User: The target is a bacterial toxin.

Target sequence: MASTGVHPRVCLRHPELSEDDVLAAWKGVIASSPRLQKDRDEYVAVGFDGNGRLLEMVAVRGANGHWLIYHAMTPPSARTLGELGMGR

Starting minibinder: DEDEEAREDAIAIVVRAAYEIVKEGREDVKKGLIRFVHNNLGDLSEDEFEREVRRILRSNREARLEFASDPAEVLEFLREAFRAAKRER

Structure prediction before any mutation:
Amino acid sequence: MASTGVHPRVCLRHPELSEDDVLAAWKGVIASSPRLQKDRDEYVAVGFDGNGRLLEMVAVRGANGHWLIYHAMTPPSARTLGELGMGR
Amino acid sequence: DEDEEAREDAIAIVVRAAYEIVKEGREDVKKGLIRFVHNNLGDLSEDEFEREVRRILRSNREARLEFASDPAEVLEFLREAFRAAKRER
């Protein structure tokens, strides 16, 4: 059974976010895209956190199938929206 | 100018989320969408909101984006979602 964790640095860097907010946004992902990485399985995604905020997230999937979200912020950057085909 | 860009981003987000709900069956994200509309687009009138949605749908179709299909269904869903967002307390 795969699990999803939130790296401690996320909430340290973005104290307006809780781990629960990030996990809710992960469950509510509306768009995601893989990044081209040689040594890891990395995805950028956006999802609603249950408080009416859209969060951008970056996560890696480990060899064991577990996810680690190591970046999250709100609102999403223009770069992230562009990567997901949602930008101007 | 920054406010205009933020509004355009918010409308594009809303259109994409509506597509996921309507075409991909993602009813699980509907509540989050309504709250997002309430928080970020609540100062728009219904007419202003629809105008912006139509503009984004047209732009997405001109760019031939996958999630630009069935614009009438997306628009009708968003009309209802916007009304629901106005009732949010």

Advisor: All the structures and binding outcomes discussed here come from computation, and none has been measured.

User: What does E20->H/D28->E/L33->Q do? In binder helix 1, E20 rests against target I30. In helix 2, D28 grazes target K27 and L33 packs on target F48.

Advisor: Predicted binding is much weaker. H20 and Q33 keep the same partners and E28 brushes target K27 and G28, but binder D9 loses target L81. A polar glutamine may suit the F48 ring poorly, though the edits cannot be separated.

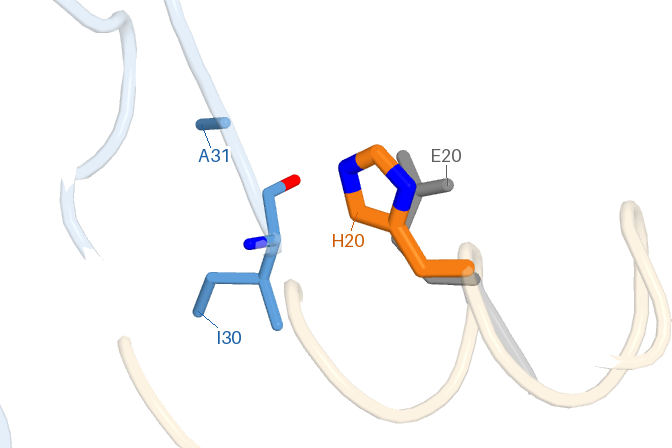
E20->H beside target I30 and A31, with the old side chain gray, the new one orange and target residues blue. In every panel, a dashed line is a polar contact in that particular model; some don't hold up in repeat predictions, and the text doesn't count them.

User: What about I13->V/L33->W/F36->L/L65->A? Binder I13 contacts target F48, L54, L81 and M86. L33 meets target F48, F36 covers target F48, G52 and L54, and L65 in helix 4 skims target G85.

Advisor: The modelled interface deteriorates sharply. W33 stays on target F48, but V13 loses it, L36 loses target G52, and A65 has no steady contact. Reshaping several hydrophobic side chains together may spoil their combined fit.

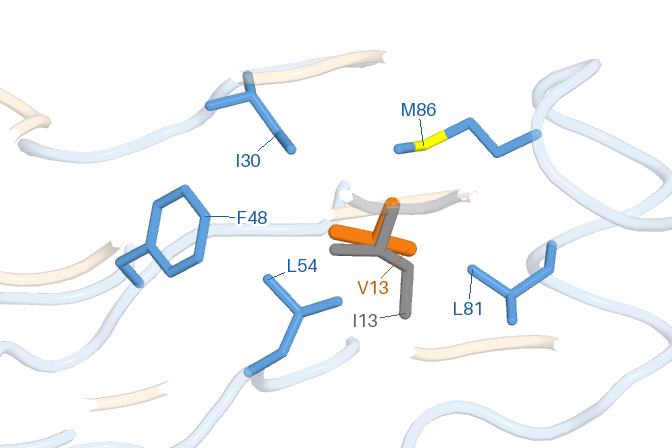
I13->V with target I30, F48, L54, L81 and M86.

User: And E5->D/A12->G/I13->R/R16->Y, all in helix 1? E5 forms a salt bridge with target R88, I13 sits in that hydrophobic patch, and A12 grazes target M86 while R16 packs on it.

Advisor: This is predicted to be strongly deleterious, and no reliable binding pose emerges. Burying a charge at position 13 is a plausible cause, and glycine could also loosen the helix.

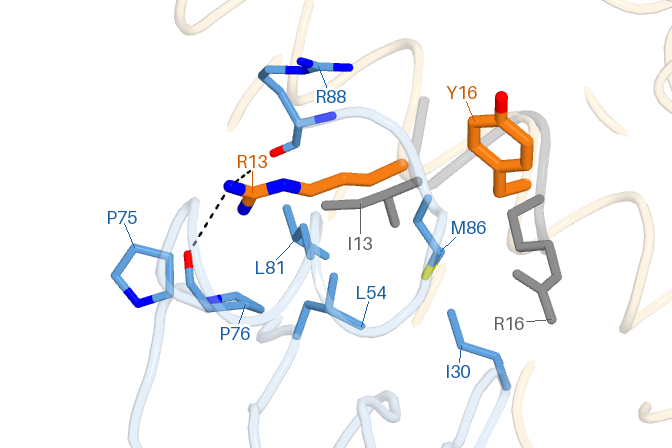
I13->R and R16->Y with target I30, L54, P75, P76, L81, M86 and R88.

User: How does R16->V fare alone? The arginine lies against target M86.

Advisor: It is predicted to be neutral. Valine also touches target M86, suggesting that nonpolar contact serves here without a positive charge.

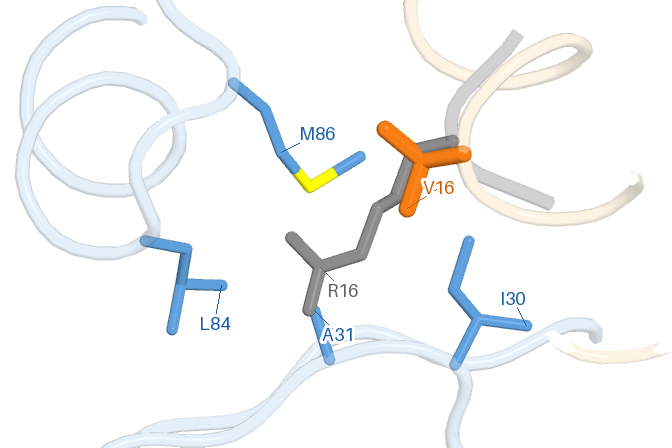
R16->V with target I30, A31, L84 and M86.

User: What happens with E20->D, where the glutamate packs on target I30?

Advisor: Predicted binding is weaker. Aspartate keeps the charge but hardly reaches target I30. The missing methylene probably supplied packing, and aspartate is also less comfortable in a helix.

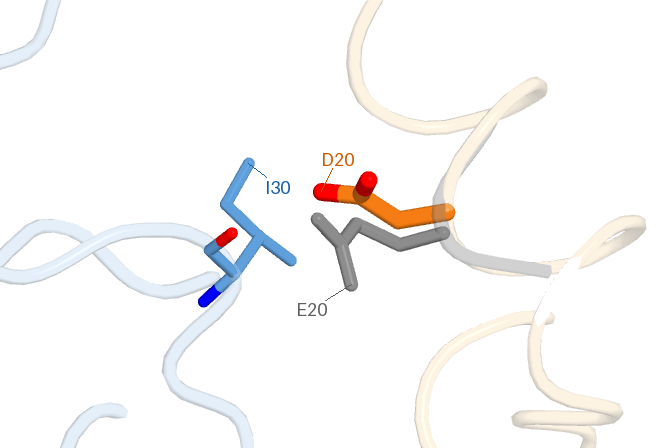
E20->D beside target I30.

User: What about N39->R in helix 2? The asparagine hydrogen-bonds to the backbone of target N51.

Advisor: The modelled interface improves, making this variant the current lead. R39 keeps that bond and adds packing on target G52 and R53, while binder N40 gains a hydrogen bond to the G52 backbone. The fuller grip on this loop seems to outweigh the like charge of target R53.

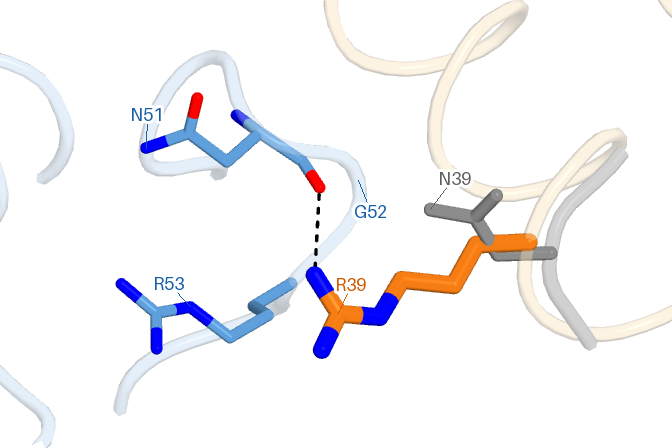
N39->R with target N51, G52 and R53.

User: On that lead, what does I13->L/V29->I/L33->F/F36->E do? Binder I13, L33 and F36 surround target F48, and V29 contacts target G28 and I30.

Advisor: Predicted binding is far weaker, with no dependable placement of the binder. Swapping an aromatic ring for a charge against target F48 and L54 is a likely problem, although the other edits may contribute.

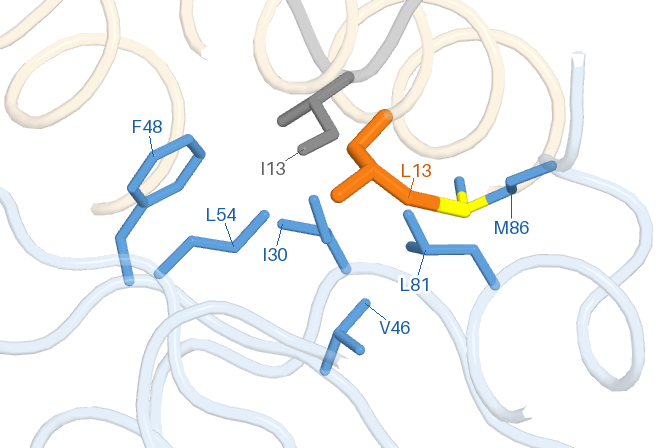
I13->L with target I30, V46, F48, L54, L81 and M86.

User: And D9->E/D28->I/R39->A/N40->D? Binder D9 touches target L81 and pairs with target R88, D28 grazes target K27, and R39 and N40 bond to the target's N51 and G52 backbone.

Advisor: The combination is predicted to be highly deleterious. E9 keeps target L81 but loses the salt bridge, and both backbone bonds disappear. Those losses probably outweigh the gains, which include I28 packing on target K27.

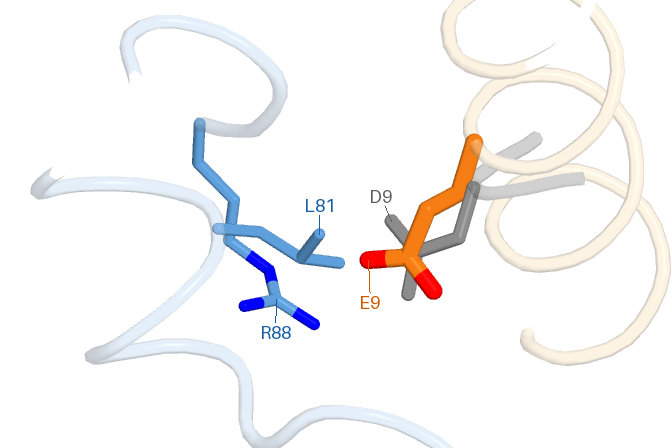
D9->E with target L81 and R88.

User: What about G32->S/R39->Y/R64->H? Binder G32 just reaches target F48, R39 holds the target's N51 to R53 loop, and R64 has no steady contact.

Advisor: Predicted binding is essentially unchanged, so the current lead stays. Y39 keeps only target G52, while S32 packs on target F48 and binder R26 gains a bond to the backbone of target K27. Gains and losses may cancel.

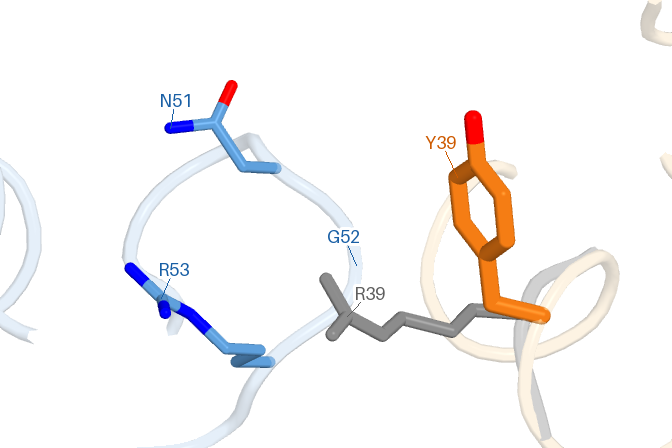
R39->Y with target N51, G52 and R53.

User: What does N40->D do by itself? The asparagine bonds to the backbone of target G52.

Advisor: The modelled interface deteriorates. D40 makes no lasting contact, and binder R39 slips off target G52. Asparagine's amide can donate a hydrogen bond to a backbone carbonyl, whereas charged aspartate cannot, which may explain the loss.

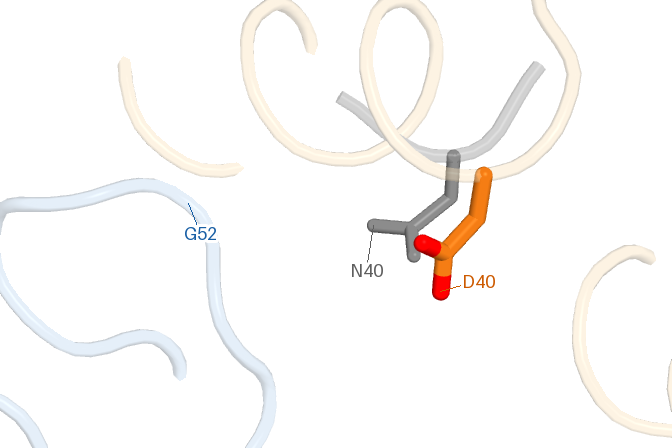
N40->D beside target G52.

User: How about A12->S/E20->L/R26->A/N40->K? Binder A12 and E20 now graze target M86 and I30, respectively. R26, in a loop, bonds to the backbone of target V29, and N40 to that of target G52.

Advisor: Binding is predicted to be weaker. L20 packs on target I30, but both backbone bonds go, and binder D9 and I13 lose target L81 and M86, respectively. Better nonpolar contact at one site apparently cannot compensate.

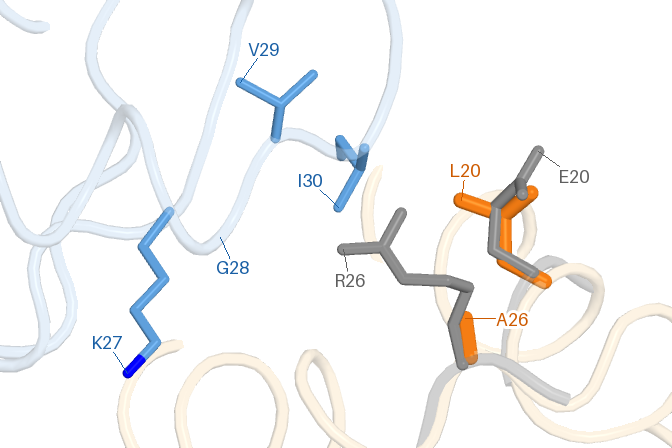
R26->A and E20->L with target K27, G28, V29 and I30.

User: What does R16->V do with R39 present? R16 still rests on target M86.

Advisor: The edit is predicted to be neutral here too, and is not kept. Valine retains target M86, again suggesting that the charge is dispensable.

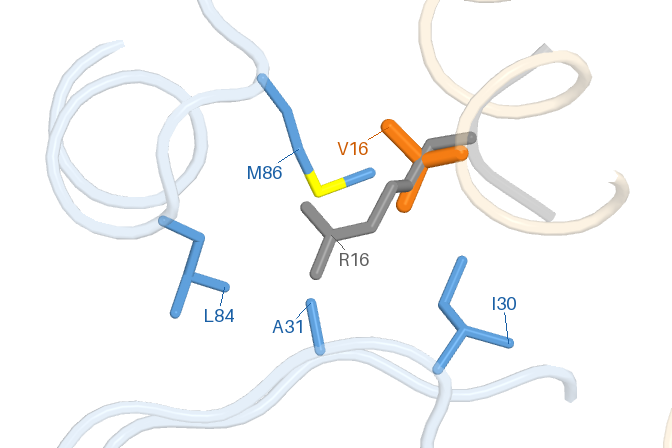
R16->V with target I30, A31, L84 and M86.

User: And A17->F/L33->G/R35->W? Binder A17 touches target I30 and F48, L33 packs on target F48, and R35 bonds to the backbone of target G50.

Advisor: The modelled interface holds about level, leaving the current lead in place. F17 packs on target F48, G33 hardly touches it, and W35 gives up the hydrogen bond. The new ring may fill space that leucine vacates.

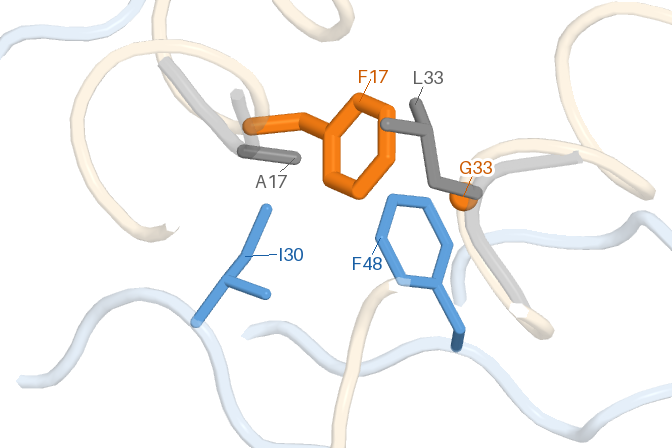
A17->F and L33->G with target I30 and F48.

User: What about R16->Q/E20->D/R26->L/G32->D? Binder R16 contacts target M86, E20 and G32 brush target I30 and F48, respectively, and R26 bonds to the target's V29 backbone.

Advisor: The effect is predicted to be severely deleterious, and the binder finds no convincing pose. E20->D was already unfavorable alone. Leucine cannot make arginine's hydrogen bond, and D32 would likely put a charge beside target F48.

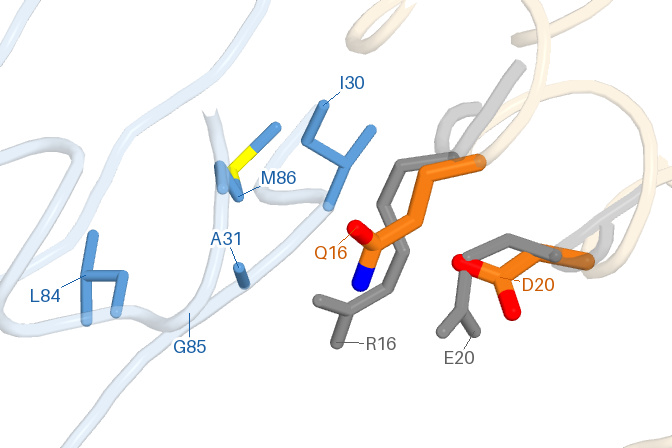
R16->Q and E20->D with target I30, A31, L84, G85 and M86.

User: How does R35->K/F36->Y/I56->V fare? Binder R35 bonds to the target's G50 backbone, F36 covers target F48, G52, R53 and L54, and I56 in helix 3 has no steady contact.

Advisor: Predicted binding is stronger, and this becomes the current lead. K35 and Y36 keep the same partners, and V56 stays off the target. Lysine preserves a hydrogen-bond donor and tyrosine an aromatic ring, but the contacts do not explain the gain or show which edit supplies it.

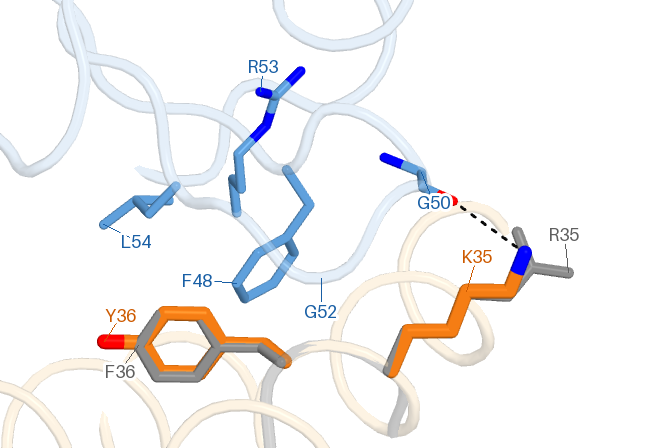
F36->Y and R35->K with target F48, G50, G52, R53 and L54.

User: And E8->F/R16->N/V29->A/N40->Y? Binder E8 skims target R88, R16 meets target M86, V29 packs on target G28 and I30, and N40 bonds to target G52.

Advisor: The modelled interface deteriorates. F8 packs on target R88, and N16 bonds to the backbone of target M86 and G87. However, A29 makes only glancing contacts, Y40 loses the backbone bond, and binder E5, D9 and I13 each shed a packing contact. Together these losses probably dominate.

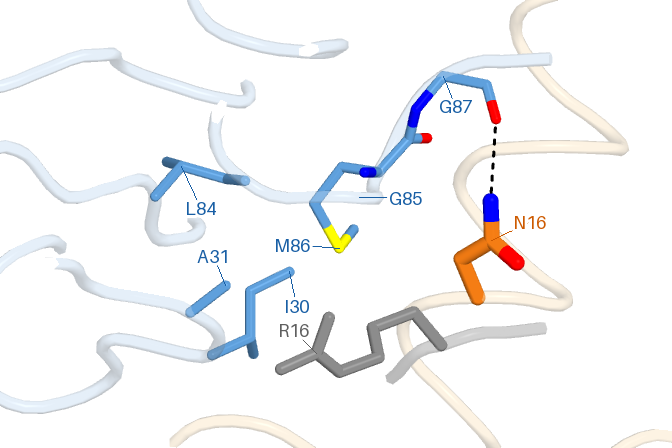
R16->N with target I30, A31, L84, G85, M86 and G87.

User: What about E8->A alone? The glutamate only brushes target R88.

Advisor: Predicted binding stays much the same, so the edit is not carried forward. Alanine packs on target R88, suggesting that the charge at position 8 adds little.

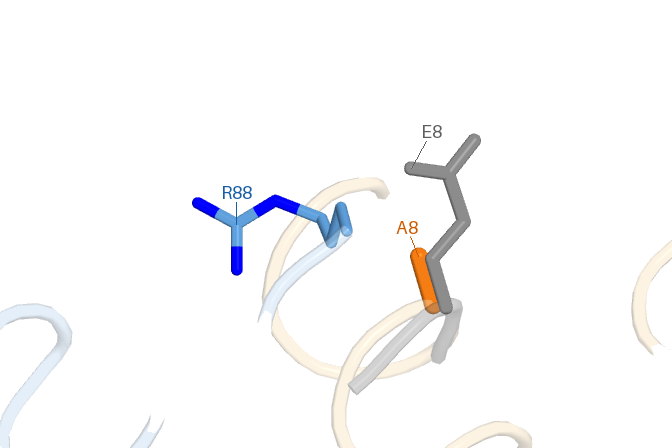
E8->A beside target R88.

User: What does I13->V/A17->G/E50->K/E66->R do? Binder I13 contacts target F48, L54 and M86, and A17 contacts target I30 and F48. E50 in helix 3 and E66 in helix 4 have no steady target contact.

Advisor: This is predicted to be beneficial and becomes the current lead. V13 keeps target F48 and L54, G17 only grazes target I30, and K50 stays clear. R66 bonds to the backbone of target G85, binder N60 bonds to that of target G87, and binder E62 packs on G85. Smaller helix 1 residues may let helix 4 settle against the target's tail, though no edit is isolated. Since I13->V also appeared in a much poorer variant, its effect may depend on its neighbors.

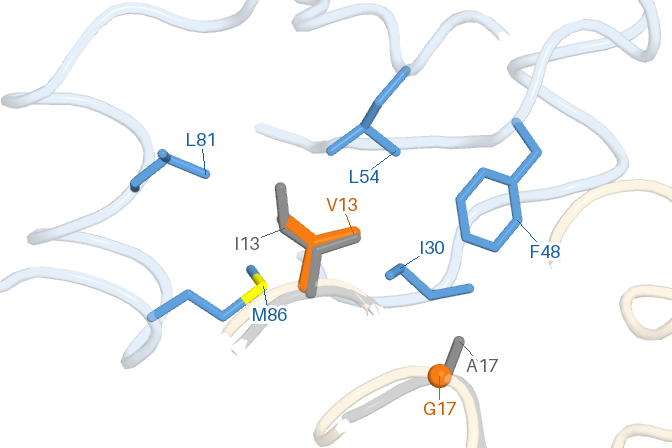
I13->V and A17->G with target I30, F48, L54, L81 and M86.

User: Which design is best overall?

Advisor: That last variant, which carries I13->V/A17->G/R35->K/F36->Y/N39->R/E50->K/I56->V/E66->R. Its predicted binding is far stronger than the starting design's, and its interface is modelled with confidence.

Final sequence: DEDEEAREDAIAVVVRGAYEIVKEGREDVKKGLIKYVHRNLGDLSEDEFKREVRRVLRSNREARLRFASDPAEVLEFLREAFRAAKRER

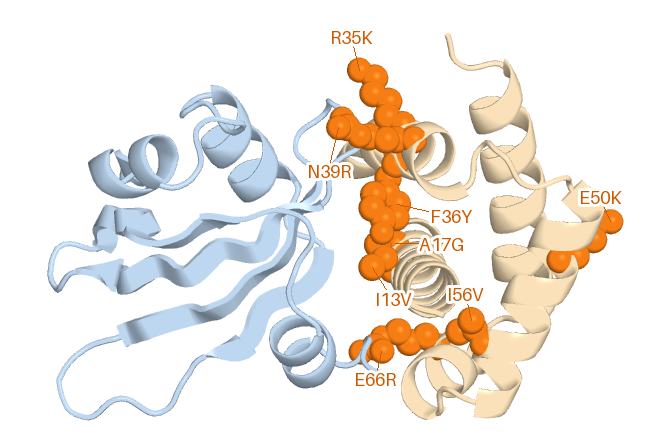
The final complex, with the target pale blue, the binder pale orange and side chains that differ from the start as orange spheres.

User: What does this target want from a binder?

Advisor: The predictions favor a hydrophobic center over target F48 and L54, with a branched nonpolar residue at binder position 13, an aromatic ring at 36, and leucine at 33, which seems negotiable if 17 supplies bulk. Beside it, binder V29 and a side chain longer than aspartate at 20 cover target I30.

Around that center, they favor hydrogen bonds to the target's loop backbone: binder R26 to target V29, K35 to G50, R39 to N51, N40 to G52, N60 to G87 and R66 to G85. Of these, only R39 has an isolated gain behind it. Binder E5 and D9 supply acidic partners for target R88, while positions 8 and 16 tolerate small nonpolar residues.

The predictions argue against aspartate at binder positions 20 and 40, each deleterious alone. Less certainly, since those edits came in groups, they disfavor charges at 13, 32 or 36 and giving up several polar anchors at once.